# Mutations in a minibinder against a Bradyrhizobium acetyltransferase

The target is an acetyltransferase from Bradyrhizobium.

Target sequence: MAGWRLRASRPDDIEAIYEVWRAAVLATHDFLSESDFADICIQVRRDYLPHRDFTVAVDEDDRVIGFMRMEGTEIDALYIAPAFRRQGLGRRFVAEAASRGENLEVEVNAQNTQAVTFYDAMGFRVVESKQTDRDGRPYPLLRLRRSLPRDLP

Starting binder sequence: MKKKKPYTQLIVLEINEDGTVTVVESIPLTEKIKFTFDEIDSLVKGKTLEEFVEELKSFPQVKKVKTMKAKEYIILRVTFKKEEQ

Folding the sequences together gives this model.
């Protein structure tokens, strides 16, 4: 069970982070057209990843198996290599996010039912929906929020 | 039950002003990579789209090459023959 740990990313992790992202999205986003997926891959690799720091999960050989980034109280990214899902890593990332702030938010594709189910189990609830993604593509987004426990009856 | 999918890669290209192509990205759609980015980058050097497509088709492991157009890119969908096992 305890074959992984969290650490700050290093610049030489970026290629491994990209591969985790790509594998995870392929496993959970079959609703994307191939051309949209290609465009998103290029954007992530060229514009998103090189300019940011991440929290990475690594195995015993220091291989990246998952990553997360916070932007304020928003989980900006949370991805786990498909082979390492259902081992508590997602819950551990959410716990790490919660340790940094309150009222966590995340956006997920409504069609990504695995992510929707995961965040529901973590106590997130839908607070907004949009009919398109941030680039206007016809992929609906849900904004999810997890409030402090005392915010609920 | 897990289905076996044919290995597929997208090769994203730009056409240069001289008619040759440049690899922008190689995107596996399945778990295994059949051509690495560096291999594709080497293969494409100095070739037109038509020359590169014909070279890809010449590899014994390649089953099909389909050309698609996106806004700014040419995308080749390369499907590979099944493994022997």
């Amino acid at each position: 069970m305890a074959g992984w740990r969290l650490r700050a990313s290093r610049p030489d992790d970026i290629e491994a982070i990209y591969e985790v992202w790509r594998a995870a999205v392929l496993a959970t986003h079959d609703f994307l057209s191939e051309s949209d997926f290609a465009d998103i891959c290029i954007q992530v690799r060229r514009d998103y990843l090189p300019h940011r720091d991440f929290t990475v999960a690594v195995d015993e050989d220091d291989r990246v198996i998952g990553f997360m980034r916070m932007e304020g109280t928003e989980i900006d990214a949370l991805y786990i290599a498909p082979a390492f899902r259902r081992q508590g890593l997602g819950r551990r990332f959410v716990a790490e996010a919660a340790s940094r702030g309150e009222n966590l938010e995340v956006e997920v594709n409504a069609q990504n039912t695995q992510a929707v189910t995961f965040y529901d189990a973590m106590g997130f609830r839908v607070v907004e929906s949009k009919q398109t993604d941030r680039d206007g593509r016809p992929y609906p987004l849900l904004r999810l929020r997890r409030s402090l426990p005392r915010d609920l009856p | 039950m897990k289905k076996k999918k044919p290995y597929t890669q997208l090769i994203v290209l730009e056409i240069n002003e001289d008619g040759t192509v440049t690899v922008v990205e190689s995107i596996p759609l399945t778990e295994k990579i059949k051509f690495t980015f560096d291999e594709i980058d080497s293969l494409v050097k100095g070739k037109t789209l038509e020359e590169f497509v014909e070279e890809l088709k010449s590899f014994p492991q390649v089953k099909k090459v389909k050309t698609m157009k996106a806004k700014e890119y040419i995308i080749l969908r390369v499907t590979f023959k099944k493994e022997e096992q």

All structures and binding outcomes described here are computed predictions, and none has been measured.

## 1. Val12Leu + Glu25Tyr

The mutant Val12Leu + Glu25Tyr is far inferior to the starting design by the score. In the starting binder, Val12 on strand 1 only grazes target Ala38 and Ile42, while Glu25 on strand 2 forms a salt bridge with target Arg45. Tyrosine cannot supply that charge, and leucine adds bulk. Either could be responsible, but the mutant cannot be placed reliably on the target, so its contacts are unknown.

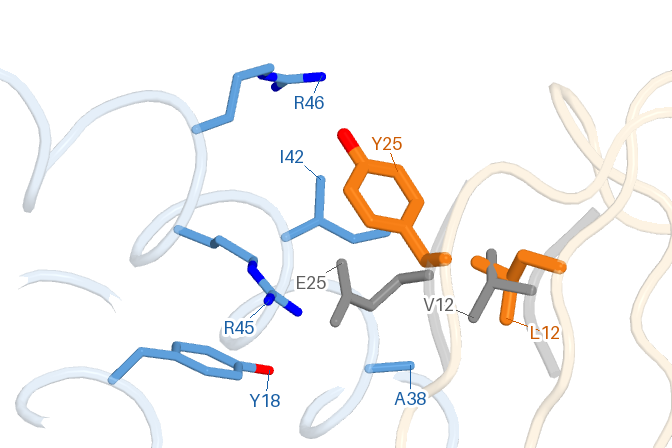
Val12Leu + Glu25Tyr, with old side chains in gray, new ones in orange, and target Tyr18, Ala38, Ile42, Arg45 and Arg46 in blue. These views use one predicted model apiece and draw its polar contacts as dashes; some don't hold up in repeat predictions, and the text doesn't count them.

## 2. Val24Thr + Ile75His

Val24Thr + Ile75His is predicted to destabilize the complex greatly, so the starting design remains the running best. Binder Val24 on strand 2 hydrogen-bonds to target Arg46 through its backbone, and binder Ile75 on strand 4 rests against target Ser35. Both replacements are more polar, and the mutant has no dependable modelled position. Threonine could in principle keep a backbone bond, which casts some suspicion on histidine, though neither change is isolated.

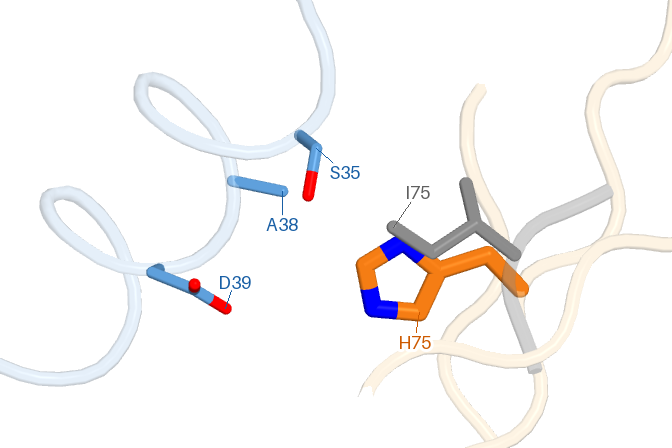
Ile75His beside target Ser35, Ala38 and Asp39.

## 3. Ala70Ser

Ala70Ser is superior by the score and becomes the running best. Ala70, in a binder loop, has no consistent contact with the target, whereas serine makes a hydrogen bond to target Asp39. A hydroxyl is a good donor for a carboxylate, and the gain probably comes from adding one with very little extra bulk.

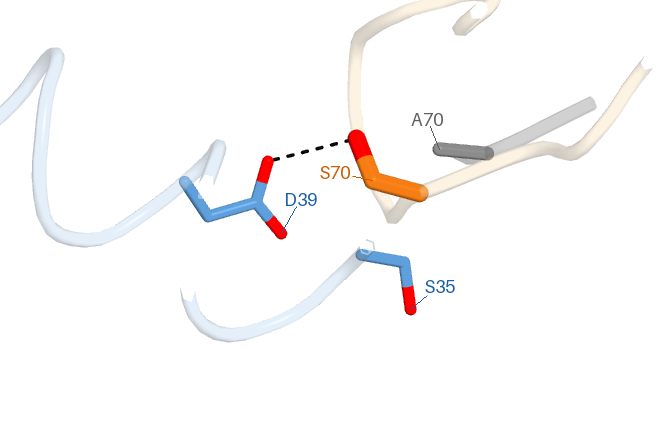
Ala70Ser with target Ser35 and Asp39.

## 4. Glu25Tyr + Ser70His

By the score, Glu25Tyr + Ser70His is far inferior to the running best. Binder Tyr25 lies against target Ile42 and Arg45, as glutamate does, but forfeits the salt bridge. Binder His70 keeps the hydrogen bond to target Asp39 and presses against that residue, while binder Lys71 gains contact and a salt bridge with it. Elsewhere, binder Leu10 leaves target Glu34 and binder Ile75 leaves target Ser35. The added loop contacts apparently cannot repay these losses.

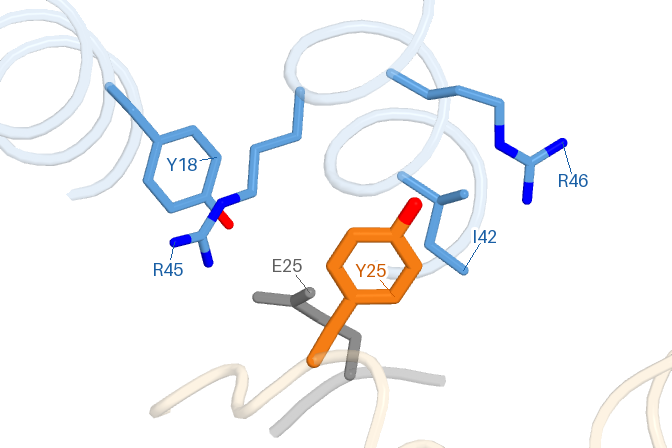
Glu25Tyr among target Tyr18, Ile42, Arg45 and Arg46.

## 5. Tyr73Phe + Arg77Gln

Tyr73Phe + Arg77Gln is predicted to destabilize the complex and is dropped. At binder loop position 73, either aromatic ring sits against target Ile42. On strand 4, Gln77 still contacts target Glu34, but a neutral hydrogen bond replaces arginine's salt bridge. The lost charge pairing is the likelier cause, although a role for the tyrosine hydroxyl cannot be excluded.

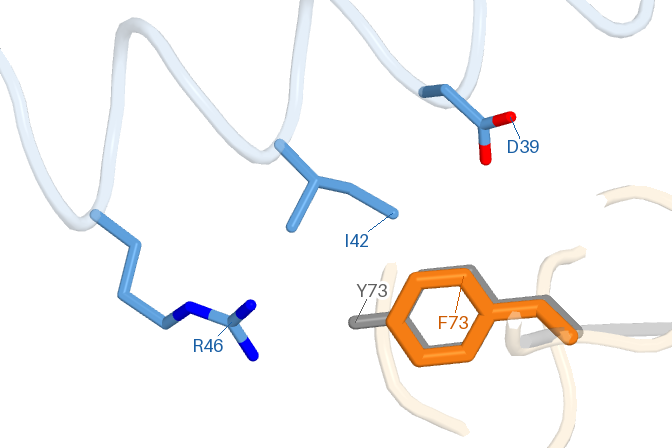
Tyr73Phe near target Asp39, Ile42 and Arg46.

## 6. Val24Gln + Ile75Asn

Combining Val24Gln + Ile75Asn gives a mutant that is far inferior by the score. In the running best, Val24 lightly brushes target Ile42 and Arg46, and Ile75 leans on target Ser35. Two branched hydrocarbon side chains become amides, which are costly to bury without hydrogen-bond partners. That may explain the result, but there is no trustworthy model of this complex to check it against.

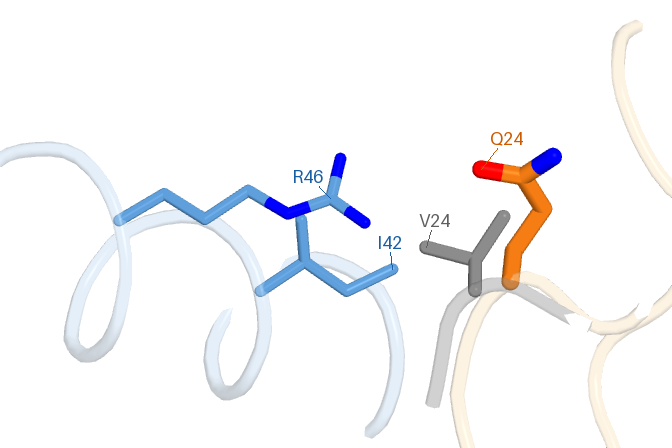
Val24Gln next to target Ile42 and Arg46.

## 7. Ile75Tyr

On its own, Ile75Tyr is predicted to destabilize the complex severely. Isoleucine fits against target Ser35, whereas the tyrosine mutant has no well-defined placement. This shows that a change at binder position 75 alone can upset the predicted interface. A large ring with a polar tip may be a poor substitute for a compact aliphatic group so near the target helix.

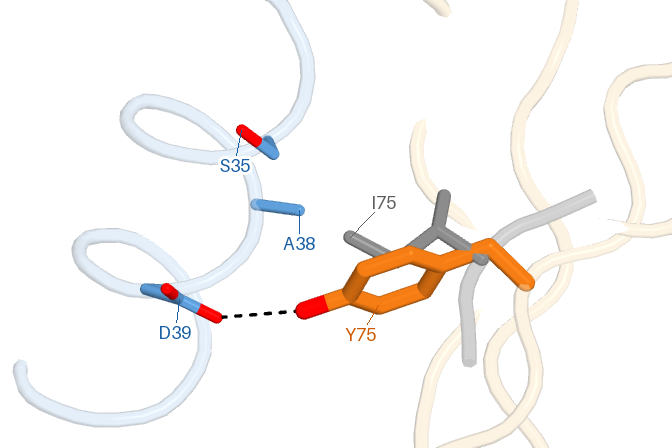
Ile75Tyr with target Ser35, Ala38 and Asp39.

## 8. Gln9Glu + Glu25Asp

Gln9Glu + Glu25Asp is predicted to stabilize the complex, and both mutations join Ala70Ser in the running best. Binder position 9, on strand 1, makes no lasting target contact in either form. Asp25 retains the salt bridge to target Arg45 and the contact with target Ile42, but no longer lies along the arginine. A shorter acid may hold the charge pair with less flexibility to lose, though an indirect contribution from Glu9 is also possible.

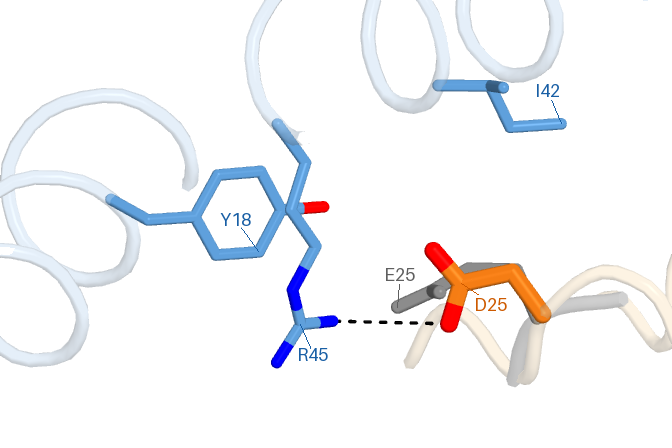
Glu25Asp beside target Tyr18, Ile42 and Arg45.

## 9. Met68Glu + Ser70Lys

Met68Glu + Ser70Lys is far inferior by the score. Before the change, binder Met68 on strand 3 just reaches target Glu34, and binder Ser70 touches target Ser35 while hydrogen-bonding to target Asp39. The mutant's docking is uncertain. Plausibly, glutamate is repelled by target Glu34, and lysine is too long for serine's place despite the acid nearby.

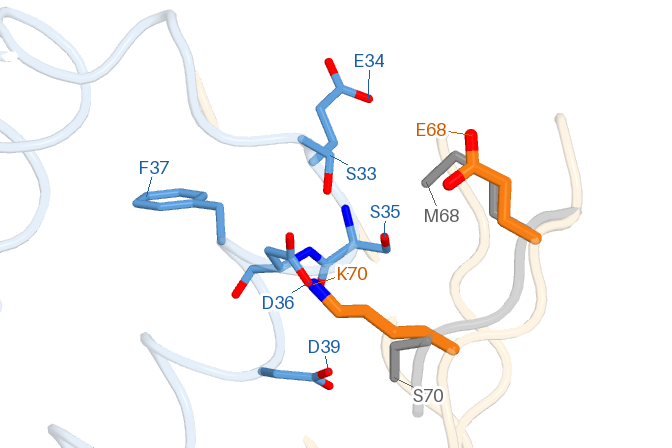
Met68Glu + Ser70Lys laid onto the earlier design's pose, with target Ser33, Glu34, Ser35, Asp36, Phe37 and Asp39.

## 10. Val12Met

The prediction for Val12Met is a less stable complex. Valine contacts target Ile42, and the longer methionine reaches target Ala38 as well. However, binder Ser70 loses its packing with target Ser35, and binder Ile75 loses a contact that the running best makes with target Ala38. Extra bulk at position 12 seems to gain one contact by disturbing the fit nearby.

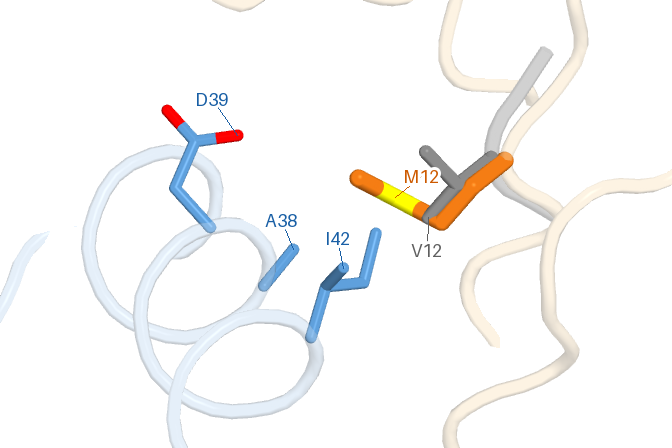
Val12Met facing target Ala38, Asp39 and Ile42.

## 11. Val24Ile + Asp25Val

Val24Ile + Asp25Val is predicted to be strongly destabilizing. Binder Val24 sits against target Ile42, but Ile24 merely skims target Arg46. Val25 preserves aspartate's contact with target Ile42 without the salt bridge to target Arg45, and binder Ile75 parts from target Ala38. As with Tyr25, nonpolar contact appears not to replace the charge, although both cases involve a second mutation.

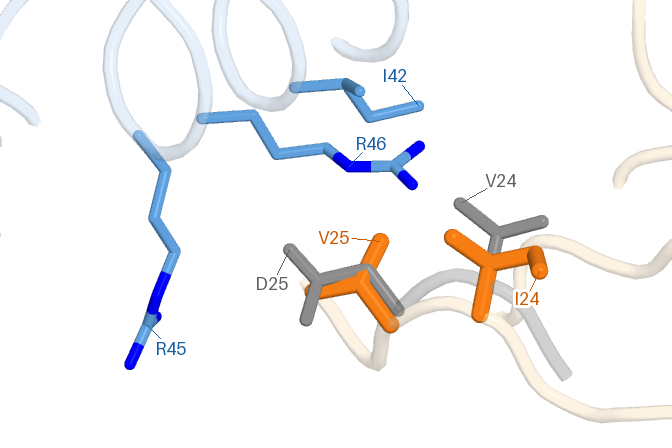
Val24Ile + Asp25Val with target Ile42, Arg45 and Arg46.

## 12. Val24Ser + Arg77Lys

Against the running best, Val24Ser + Arg77Lys is far inferior by the score. Binder Ser24 gives up valine's contact with target Ile42 and has only a glancing one with target Arg46. Binder Lys77 maintains both the packing and the salt bridge that arginine makes with target Glu34. The contacts therefore point toward position 24, but lysine may also be an imperfect stand-in for arginine's broad guanidinium group.

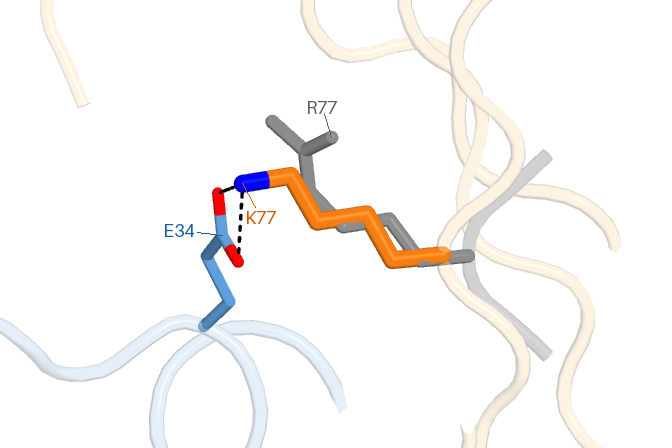
Arg77Lys opposite target Glu34.

## 13. Phe37Tyr

The binder mutation Phe37Tyr is about level with the running best by the score and is not carried forward. This residue belongs to the binder's first helix, and neither ring steadily engages the target. Binder Ile75 loses its contact with target Ala38 at little apparent cost, which suggests that this contact is dispensable.

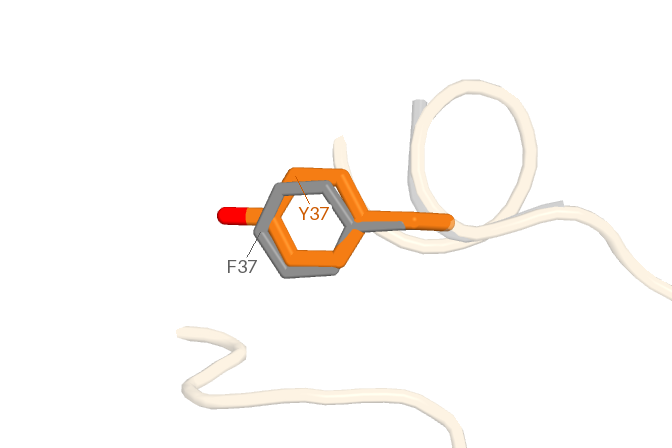
Binder Phe37Tyr, with no target residue close enough to be drawn.

## 14. Arg77Asn

Arg77Asn is inferior by the score. Arginine both lies against target Glu34 and pairs with its charge, while the short, neutral asparagine offers only a hydrogen bond. Binder Val12 also loses target Ile42, and binder Ser70 loses target Ser35. This single mutation supports the inference from Gln77 that a long, positive side chain suits the site better than an amide.

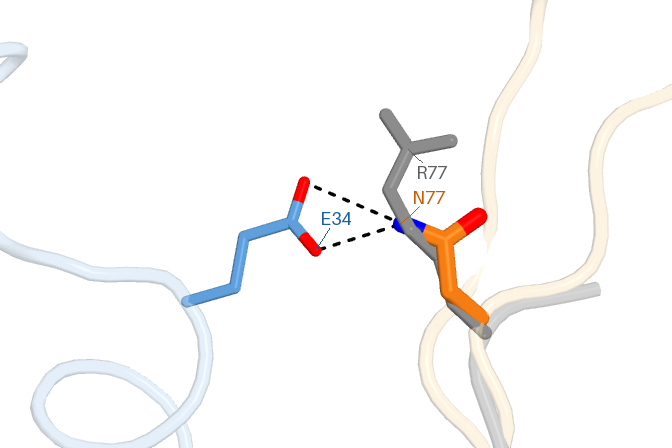
Arg77Asn beside target Glu34.

## 15. Ser70Thr

Ser70Thr is predicted to destabilize the complex by a large margin. Like serine, binder Thr70 touches target Ser35 and hydrogen-bonds to target Asp39, and it adds packing against that aspartate. The contacts do not explain the loss. One possibility is that threonine's branching methyl group strains the loop or crowds the site.

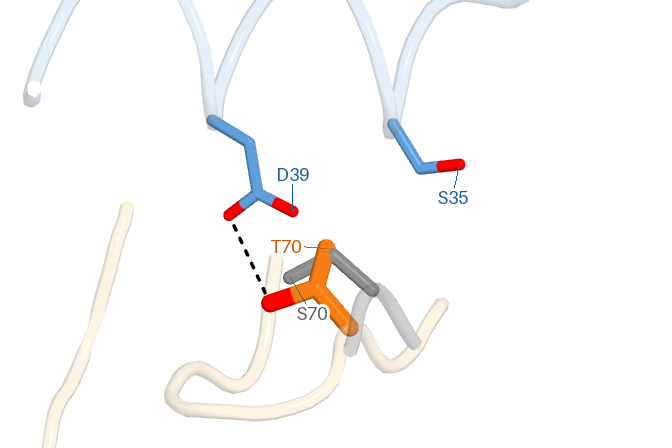
Ser70Thr near target Ser35 and Asp39.

## 16. Val24Pro + Pro28Ser

With Val24Pro + Pro28Ser, the design is far inferior by the score. Both positions lie on binder strand 2, where Val24 meets target Ile42 and Pro28 nestles against target Arg22, hydrogen-bonding to it through the backbone. No reliable bound arrangement emerges for the mutant. Proline at 24 removes a backbone NH and may distort the strand, while serine at 28 gives up a rigid ring.

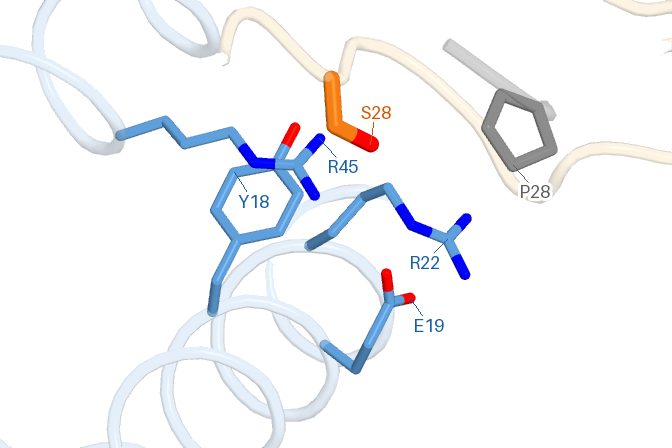
Pro28Ser laid onto the earlier design's pose, with target Tyr18, Glu19, Arg22 and Arg45.

## 17. Val12Leu + Asp25Asn

A large destabilization is predicted for Val12Leu + Asp25Asn. In the running best, both binder residues contact target Ile42, and Asp25 pairs with target Arg45. The mutant's position on the target is unresolved. Asparagine has nearly aspartate's shape but lacks its charge, and leucine, like methionine, enlarges position 12, so both changes may contribute.

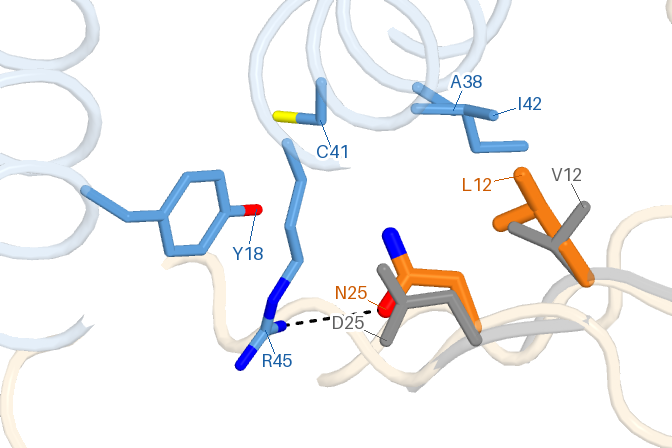
Val12Leu + Asp25Asn among target Tyr18, Ala38, Cys41, Ile42 and Arg45.

## 18. Glu72Asn + Ile74Thr

Glu72Asn + Ile74Thr is superior by the score, and both mutations are kept. Binder loop residue Glu72 has no persistent target contact, and Asn72 only grazes target Asp39. Position 74 on strand 4 makes no steady contact in either form, and binder Ile75 loses target Ala38. These contacts hardly account for the gain. Removing a negative charge near target Asp39 may ease repulsion, but neither mutation can be credited separately.

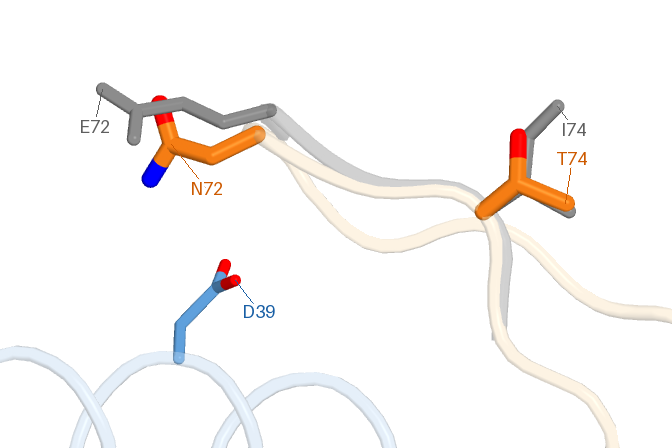
Glu72Asn + Ile74Thr with target Asp39.

## The best design

The overall best carries Gln9Glu + Glu25Asp + Ala70Ser + Glu72Asn + Ile74Thr. It is far superior to the starting design by the score, and its interface is predicted with confidence.

Final binder sequence: MKKKKPYTELIVLEINEDGTVTVVDSIPLTEKIKFTFDEIDSLVKGKTLEEFVEELKSFPQVKKVKTMKSKNYTILRVTFKKEEQ

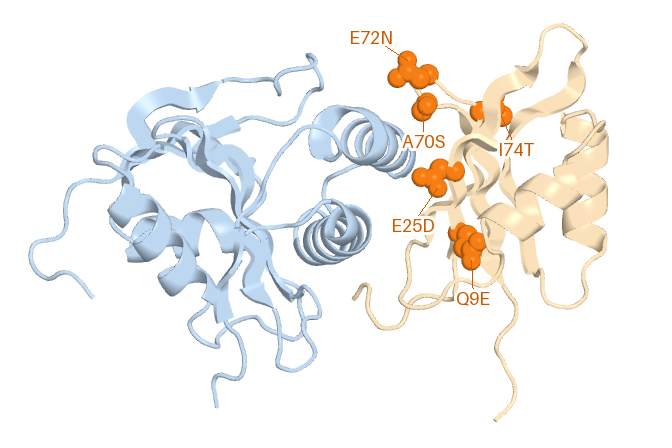
The whole final complex, with the target in pale blue, the binder in pale orange, and side chains that differ from the start as orange spheres.

## What this target wants from a binder

The predictions favor a binder that covers the target's helical surface from Glu34 to Arg46 and gives three charged residues there suitable partners. Binder position 25 favors an acid for target Arg45, with aspartate in the best design. Position 77 favors arginine for target Glu34. Position 70 favors serine, a small, unbranched donor for target Asp39, which also hydrogen-bonds to the backbone of binder Lys71.

Around these anchors, the predictions favor closely fitted, largely nonpolar side chains. Binder Val24 and Tyr73 meet target Ile42, binder Ile27 covers target Ala38 and Cys41, and binder Ile75 rests on target Ser35. Binder Leu10, Leu29 and Met68 gather around target Glu34, with Leu29 also reaching target Phe37, and binder Pro28 holds target Arg22. Positions 10, 27 and 29 are never varied, so their preferences are untested.

The clearest changes to avoid come from single binder mutations: methionine at 12, threonine at 70, tyrosine at 75 and asparagine at 77. Paired mutations also argue, less directly, against removing the charge at 25, replacing Val24, making 75 polar or placing a large residue at 70. An added contact is no assurance of a better prediction, and on this surface the favored designs keep both salt bridges while adding little bulk.